# Fitting a minibinder to an MxaD family protein

This site on an MxaD family protein from Pseudomonadota poses a problem of mixed chemistry. Loops rich in leucine, isoleucine and proline lie beside a helical stretch bearing aromatic rings and lysines. A 94-residue minibinder must cover the nonpolar surface while accommodating the charges.

Target sequence: MFNIYIEQMIARPIEEVFELLADHGAYSTFRGIKRSKLLEQGQSEKNGLGALRYLDLGIVNFDERITCFERPHRLDYKIERSAPLPFNHQLGSIKLEDADGHTKVTWVSKGTITIPLLGKLYFDKKFQTQGEKGFSSLLKQIERAESQ

Starting binder: SEEELRRLMIESMKAPVAMLRRAKGDERLARRIEENARRIGLRVRNAEEVLEVLEALLRGEEPLPPPSVLADLASFLISVFDDDDDIWFGGNNN

The predicted pose of the binder on its target:
Amino acid sequence: MFNIYIEQMIARPIEEVFELLADHGAYSTFRGIKRSKLLEQGQSEKNGLGALRYLDLGIVNFDERITCFERPHRLDYKIERSAPLPFNHQLGSIKLEDADGHTKVTWVSKGTITIPLLGKLYFDKKFQTQGEKGFSSLLKQIERAESQ
Amino acid sequence: SEEELRRLMIESMKAPVAMLRRAKGDERLARRIEENARRIGLRVRNAEEVLEVLEALLRGEEPLPPPSVLADLASFLISVFDDDDDIWFGGNNN
Repeated sequence: MFNIYIEQMIARPIEEVFELLADHGAYSTFRGIKRSKLLEQGQSEKNGLGALRYLDLGIVNFDERITCFERPHRLDYKIERSAPLPFNHQLGSIKLEDADGHTKVTWVSKGTITIPLLGKLYFDKKFQTQGEKGFSSLLKQIERAESQ
Repeated sequence: SEEELRRLMIESMKAPVAMLRRAKGDERLARRIEENARRIGLRVRNAEEVLEVLEALLRGEEPLPPPSVLADLASFLISVFDDDDDIWFGGNNN
């Protein structure tokens, strides 16, 4: 089982950080995301609860359902489809807290890579390590994003 | 049984090989595939030939090798993934 967990302070207002994280169709502007697309709109707003996003990282791609959307504090999601890696994903959760005009981000993702033999022996641990680095990198890119 | 172990090992390699196929256009990854293939004694010209040989094995187009050879192939795949953080992502992860 992988258990990704990071906490990171971002020198940017909470509303700006949330809107960048919630802009599902624009994720391909970040390094490491080759393609992104909003496959289904949310129930009340385009990027909100019930939205389905497609993210292609090159070696893997995902369809992720937005399962909690509380602007500007919380965005949860769950993998519904992945290829070629098989995932049993429990949850993804991004929590934001205002810290004197900065943003404290807590990002959690839990699951299992269900490759026979190699899932437990290698891929769960490797994905956890790389996922934490990838989440941290994306947050650094959000911190540096141009206000446009 | 040995046959069951070999089939399980084959099944375990399908997703990793598919990941490499998706990313093979990366020149750095291609060189690493070639270097690691040579390290385990594969006589191949380039990364494309490595992937073609592995894909043929995984499709059952060749007799199943002994478990020791399959273990060497699995180790090769892990070594390719273990060497380069950039092939995994520079971005969002689930």

No experiment stands behind these structures or outcomes; all are computed predictions. Each mutant is made from, and compared with, the parent sequence, meaning the best binder so far.

## Helix 1 and the target's loops

Binder Ala15 rests against target Ile115. Is Ala15Thr expected to enhance or reduce affinity? It is expected to reduce it. Threonine also reaches target Leu85 and Pro86, but binder Pro16 loses target Ile115, among other shifts. A branched, polar side chain probably fits poorly in this nonpolar spot.

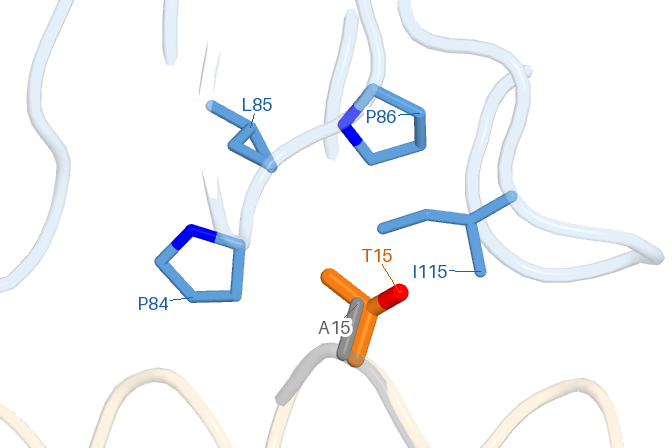
Ala15Thr with target Leu85, Pro86 and Ile115; in close-ups, old side chains are gray, new ones orange and target residues blue. Throughout, dashed lines are the polar contacts of just the one model drawn; the text counts only contacts that most of the models share.

Binder Ser12 touches target Pro116 and Leu118. Is Ser12Val an upgrade over the parent sequence? No, it is a predicted downgrade. Valine keeps both partners, while binder Ala15 gains target Leu85 and binder Leu8 loses target Leu117. Branching next to the backbone may nudge the helix out of position.

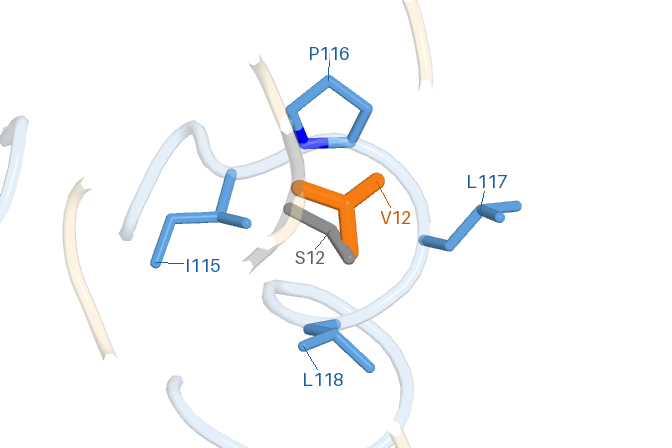
Ser12Val beside the target stretch from Ile115 to Leu118.

Binder Ala23 only grazes target Ile59. What happens to affinity with Ala23Val? Predicted affinity rises, and this mutant becomes the parent sequence. Valine settles against that isoleucine, likely filling a nonpolar gap, although binder Arg22 loses target Ile59 and binder Trp88 loses target Phe127.

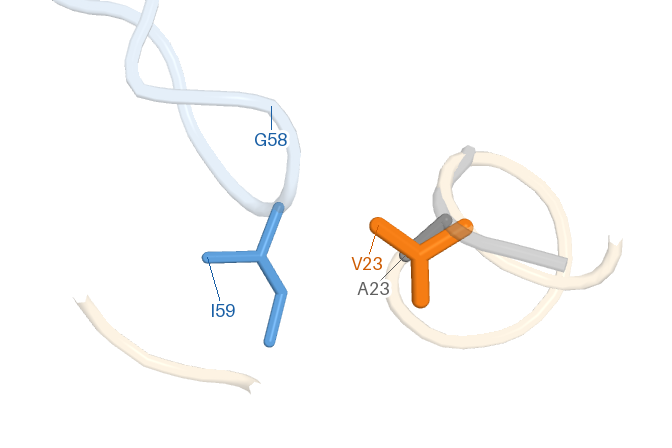
Ala23Val with target Gly58 and Ile59.

Binder Ile10 has no lasting contact with the target. Should Ile10Val strengthen or weaken binding? It is expected to do neither, so isoleucine stays. Valine is equally uninvolved, and trimming a methyl group away from the interface apparently matters little.

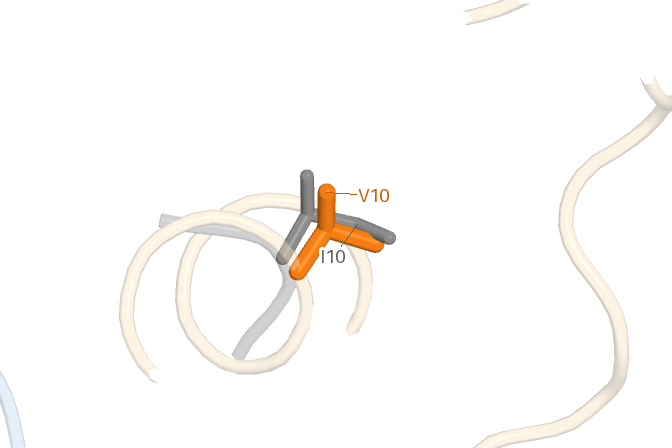
Ile10Val, with no target residue near enough to draw.

## Helix 4 and the surrounding surface

Neither Lys24 nor Ala74 of the binder steadily touches the target. Is Lys24Leu + Ala74Ile an upgrade? Yes, it is a predicted upgrade, and both mutations are carried forward. Ile74 reaches target Leu118, Leu24 remains out of contact, and binder Ser12 loses target Pro116. The new hydrophobic contact is a plausible cause, but neither mutation is tested alone.

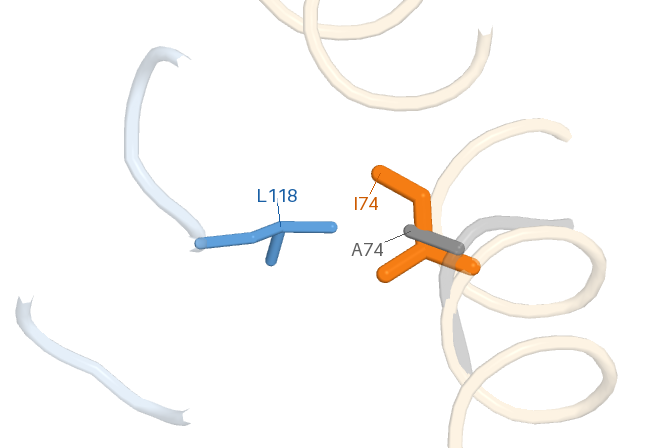
Ala74Ile with target Leu118.

Binder Ala18 touches target Pro84, and binder Phe81 lies against target Tyr122 and Phe123. What does Ala18Lys + Phe81His do to affinity? Predicted affinity falls sharply. Lysine keeps the proline contact, but histidine retains only the tyrosine. Binder Pro16 also loses target Ile115, while binder Arg22 gains a hydrogen bond to the target's Ile59 backbone. A smaller, more polar ring may weaken the aromatic cluster, though the lysine could share the blame.

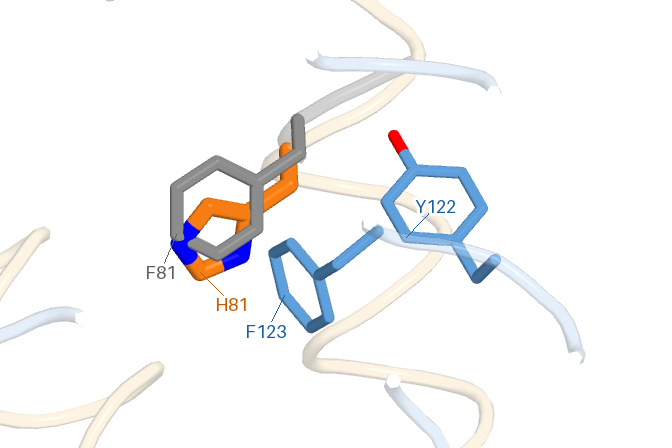
Phe81His with target Tyr122 and Phe123.

Binder Asp72 makes no steady target contact. Is Asp72Ser expected to enhance or reduce affinity? Neither is expected, and aspartate remains. Serine finds no partner either, so this charge seems unimportant to the interface.

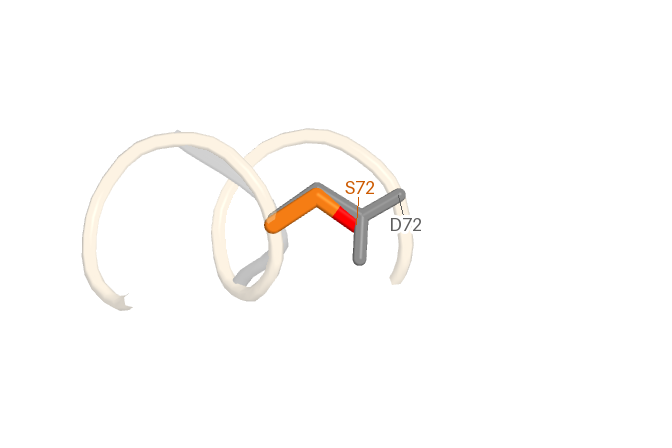
Asp72Ser, with no target residue close enough to show.

Binder Val23 sits against target Ile59. Does Val23Arg improve on the parent sequence? No, it is a modelled downgrade. Arginine touches target Gly58 and Ile59, but brings its positive charge close to target Lys34. Repulsion probably offsets the packing.

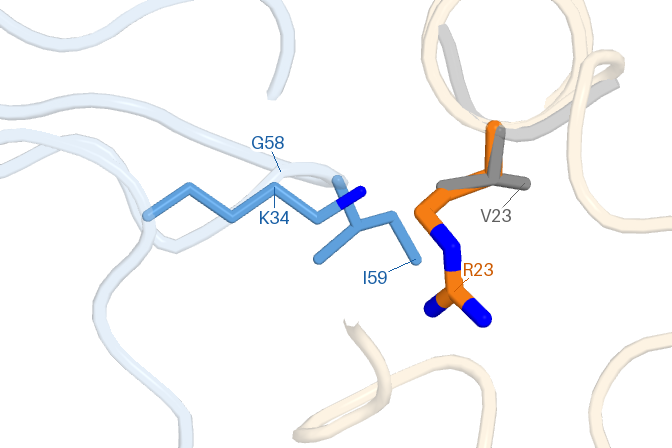
Val23Arg with target Lys34, Gly58 and Ile59.

Binder Asp84 lies in a loop, without a regular target partner. What happens to affinity when Asp84Ser is introduced? Computed affinity rises, and Ser84 joins the parent sequence. Serine has no partner either, so contacts do not explain the gain. Removing a charge from a run of aspartates might ease repulsion within the binder.

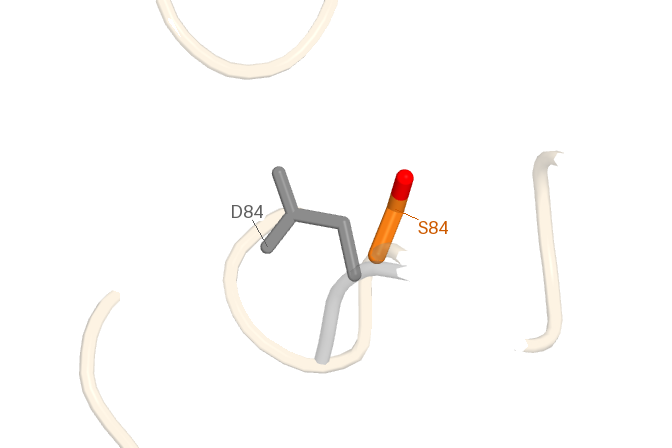
Asp84Ser, with no target residue within drawing range.

Binder Asp82 forms a salt bridge with target Lys126, and both packs against and hydrogen-bonds to target Tyr122. Should Asp82Glu enhance or reduce affinity? It is expected to do neither, and aspartate is kept. Glutamate loses a backbone hydrogen bond to the tyrosine but preserves the other interactions, suggesting that the carboxylate matters more than its reach.

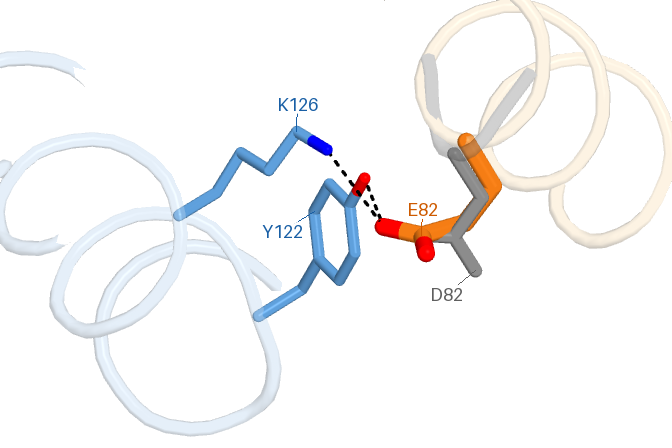
Asp82Glu with target Tyr122 and Lys126.

## The middle of helix 1 and the tail

Binder Met19 nestles among target Ile59, Pro84 and Leu85. Is Met19Val an upgrade? No, it is a predicted sideways move, so methionine stays. Valine keeps these partners, suggesting that a shorter nonpolar group suffices. Elsewhere, binder Trp88 regains target Phe127, binder Leu8 loses target Pro116, and binder Asp85 loses its salt bridge to target Lys133.

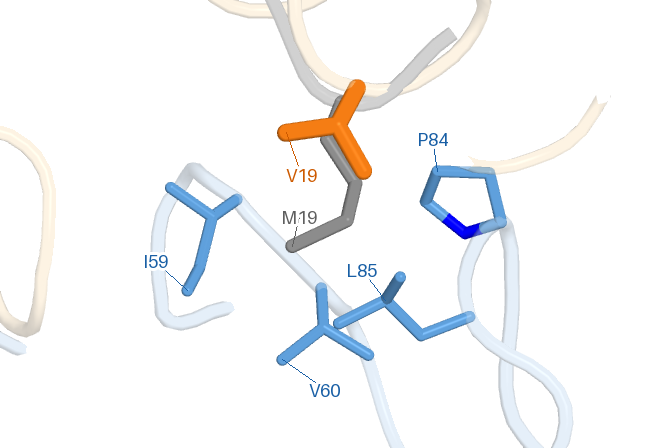
Met19Val with target Ile59, Val60, Pro84 and Leu85.

Binder Val23 now contacts target Gly58 and Ile59, while binder Ser84 has no steady partner. How does affinity respond to Val23Ala + Ser84His? It is predicted to fall. Alanine scarcely reaches the isoleucine, and histidine makes no lasting contact. Lost packing fits the earlier comparison of alanine and valine at position 23, although histidine may contribute.

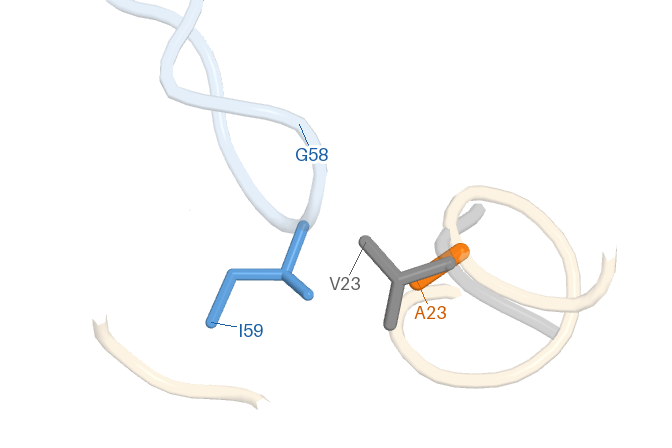
Val23Ala with target Gly58 and Ile59.

Binder Met19 occupies its nonpolar patch, and binder Gly90 brushes target Arg31 and Gly32. Is Met19Trp + Gly90Gln expected to enhance or reduce affinity? A large reduction is expected. No reliable bound arrangement emerges, so new contacts cannot be described. Tryptophan may be too bulky, or the tail may need glycine's flexibility; the pair cannot distinguish these explanations.

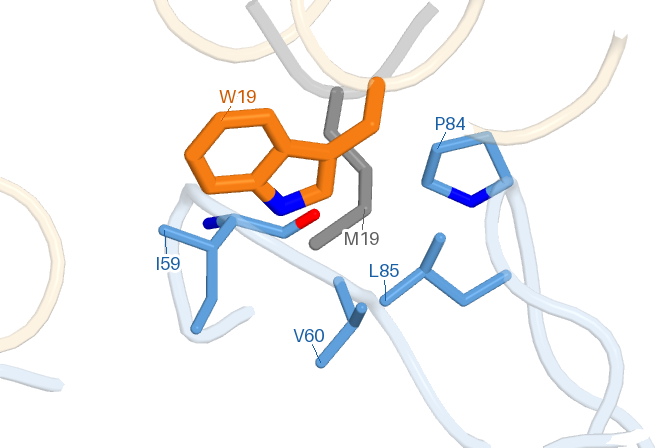
Met19Trp with target Ile59, Val60, Pro84 and Leu85.

Binder Asn93, near the chain's end, has no persistent target contact. Is Asn93Ile a step up? No, the predicted move is sideways, and asparagine remains. Isoleucine only skims target Arg31 and Ser137, polar neighbors that probably offer it little.

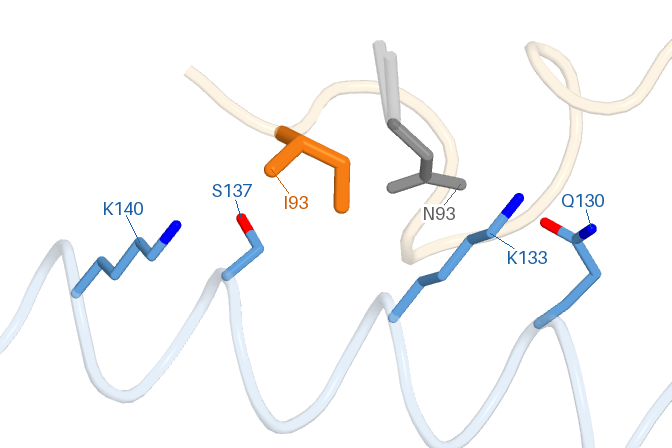
Asn93Ile with target Gln130, Lys133, Ser137 and Lys140.

## Helix 1 along the Ile115–Leu118 stretch of the target

Binder Met9 lightly touches target Leu117. What happens to affinity with Met9Ile? Predicted affinity holds steady, and methionine is retained. Isoleucine's contact is just as faint, though binder Ser12 regains target Pro116. The position seems too peripheral for this exchange to matter.

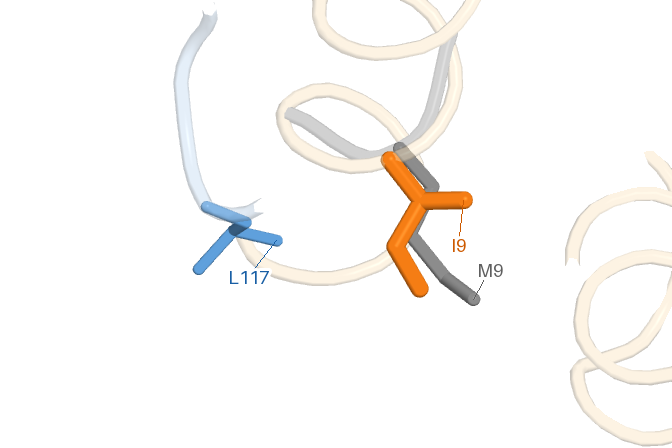
Met9Ile with target Leu117.

Binder Pro16 fits against target Ile115 and Phe123. Should Pro16Leu strengthen or weaken binding? It is expected to weaken it greatly. Leucine keeps the phenylalanine but trades target Ile115 for Leu118. Farther away, binder Phe81 loses target Phe123 and binder Asp85 stops packing against target Gln130. Proline's compact ring, or the bend it gives a helix, may help both binder helices seat properly.

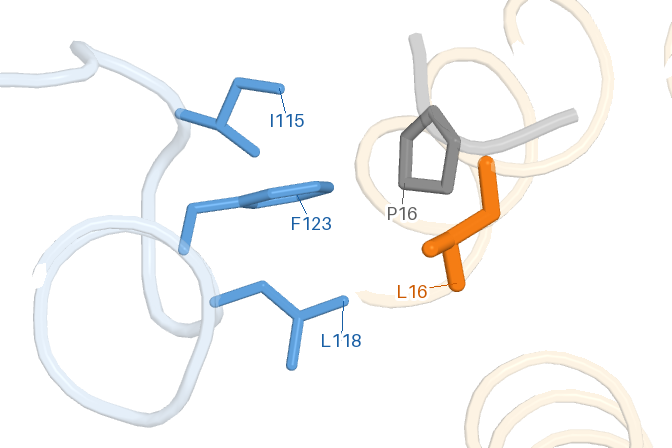
Pro16Leu with target Ile115, Leu118 and Phe123.

Binder Ser12 contacts target Leu118 in the current parent sequence. Is Ser12Asn an upgrade? No, it is a modelled sideways move, and serine stays. Asparagine touches target Ile115 through Leu118 and hydrogen-bonds to the backbone of both leucines. The cost of stripping water from its amide may cancel the benefit of those bonds.

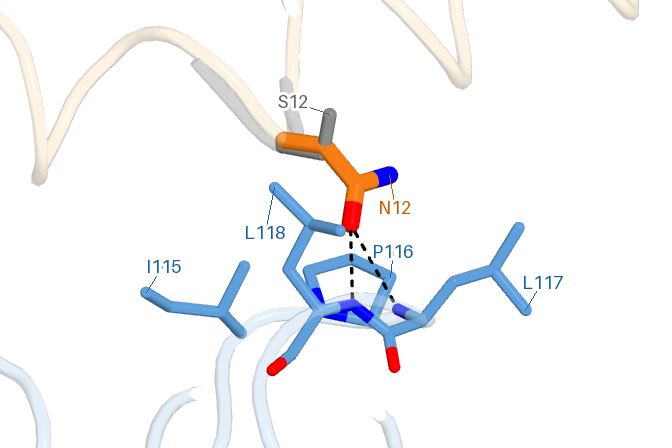
Ser12Asn with target Ile115, Pro116, Leu117 and Leu118.

## The assembled interface

The best design carries Ala23Val + Lys24Leu + Ala74Ile + Asp84Ser. It is predicted to bind far better than the starting design, with a confidently modelled interface.

Final binder: SEEELRRLMIESMKAPVAMLRRVLGDERLARRIEENARRIGLRVRNAEEVLEVLEALLRGEEPLPPPSVLADLISFLISVFDDSDDIWFGGNNN

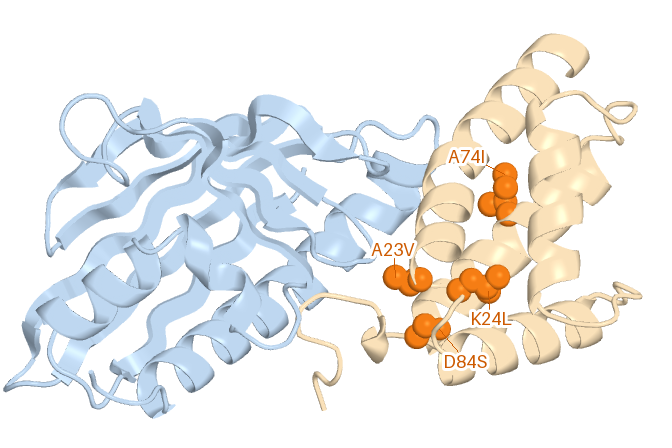
The final complex, with the target pale blue, the binder pale orange and side chains that differ from the start as orange spheres.

## What this target wants

The predictions favor closely fitted nonpolar side chains along binder helix 1: alanine at 15 and proline at 16 against target Ile115, methionine or valine at 19 among target Ile59, Pro84 and Leu85, and valine at 23 against target Ile59. Position 12 accepts polar serine or asparagine.

On helix 4, the favored design places Ile74 against target Leu118, and Ile78 and Phe81 against the target's Tyr122–Phe123 patch, although the support for Ile74 is shared with Leu24. Either acidic residue at binder position 82 pairs with target Lys126, while position 84 does better with serine than aspartate.

Other modelled contacts are never varied. Binder Arg22 pairs with target Asp56, and binder Asp85 with target Lys126 and Lys133. Binder Leu8, Ile87, Trp88 and Phe89 cover further nonpolar surface.

The predictions argue against valine at binder position 12, threonine at 15, leucine at 16, and a positive charge at 23 near target Lys34. Ala18Lys + Phe81His and Met19Trp + Gly90Gln are both strongly disfavored as pairs. Added contacts alone do not ensure a predicted gain: the side chain must also suit the shape and charge of its surroundings.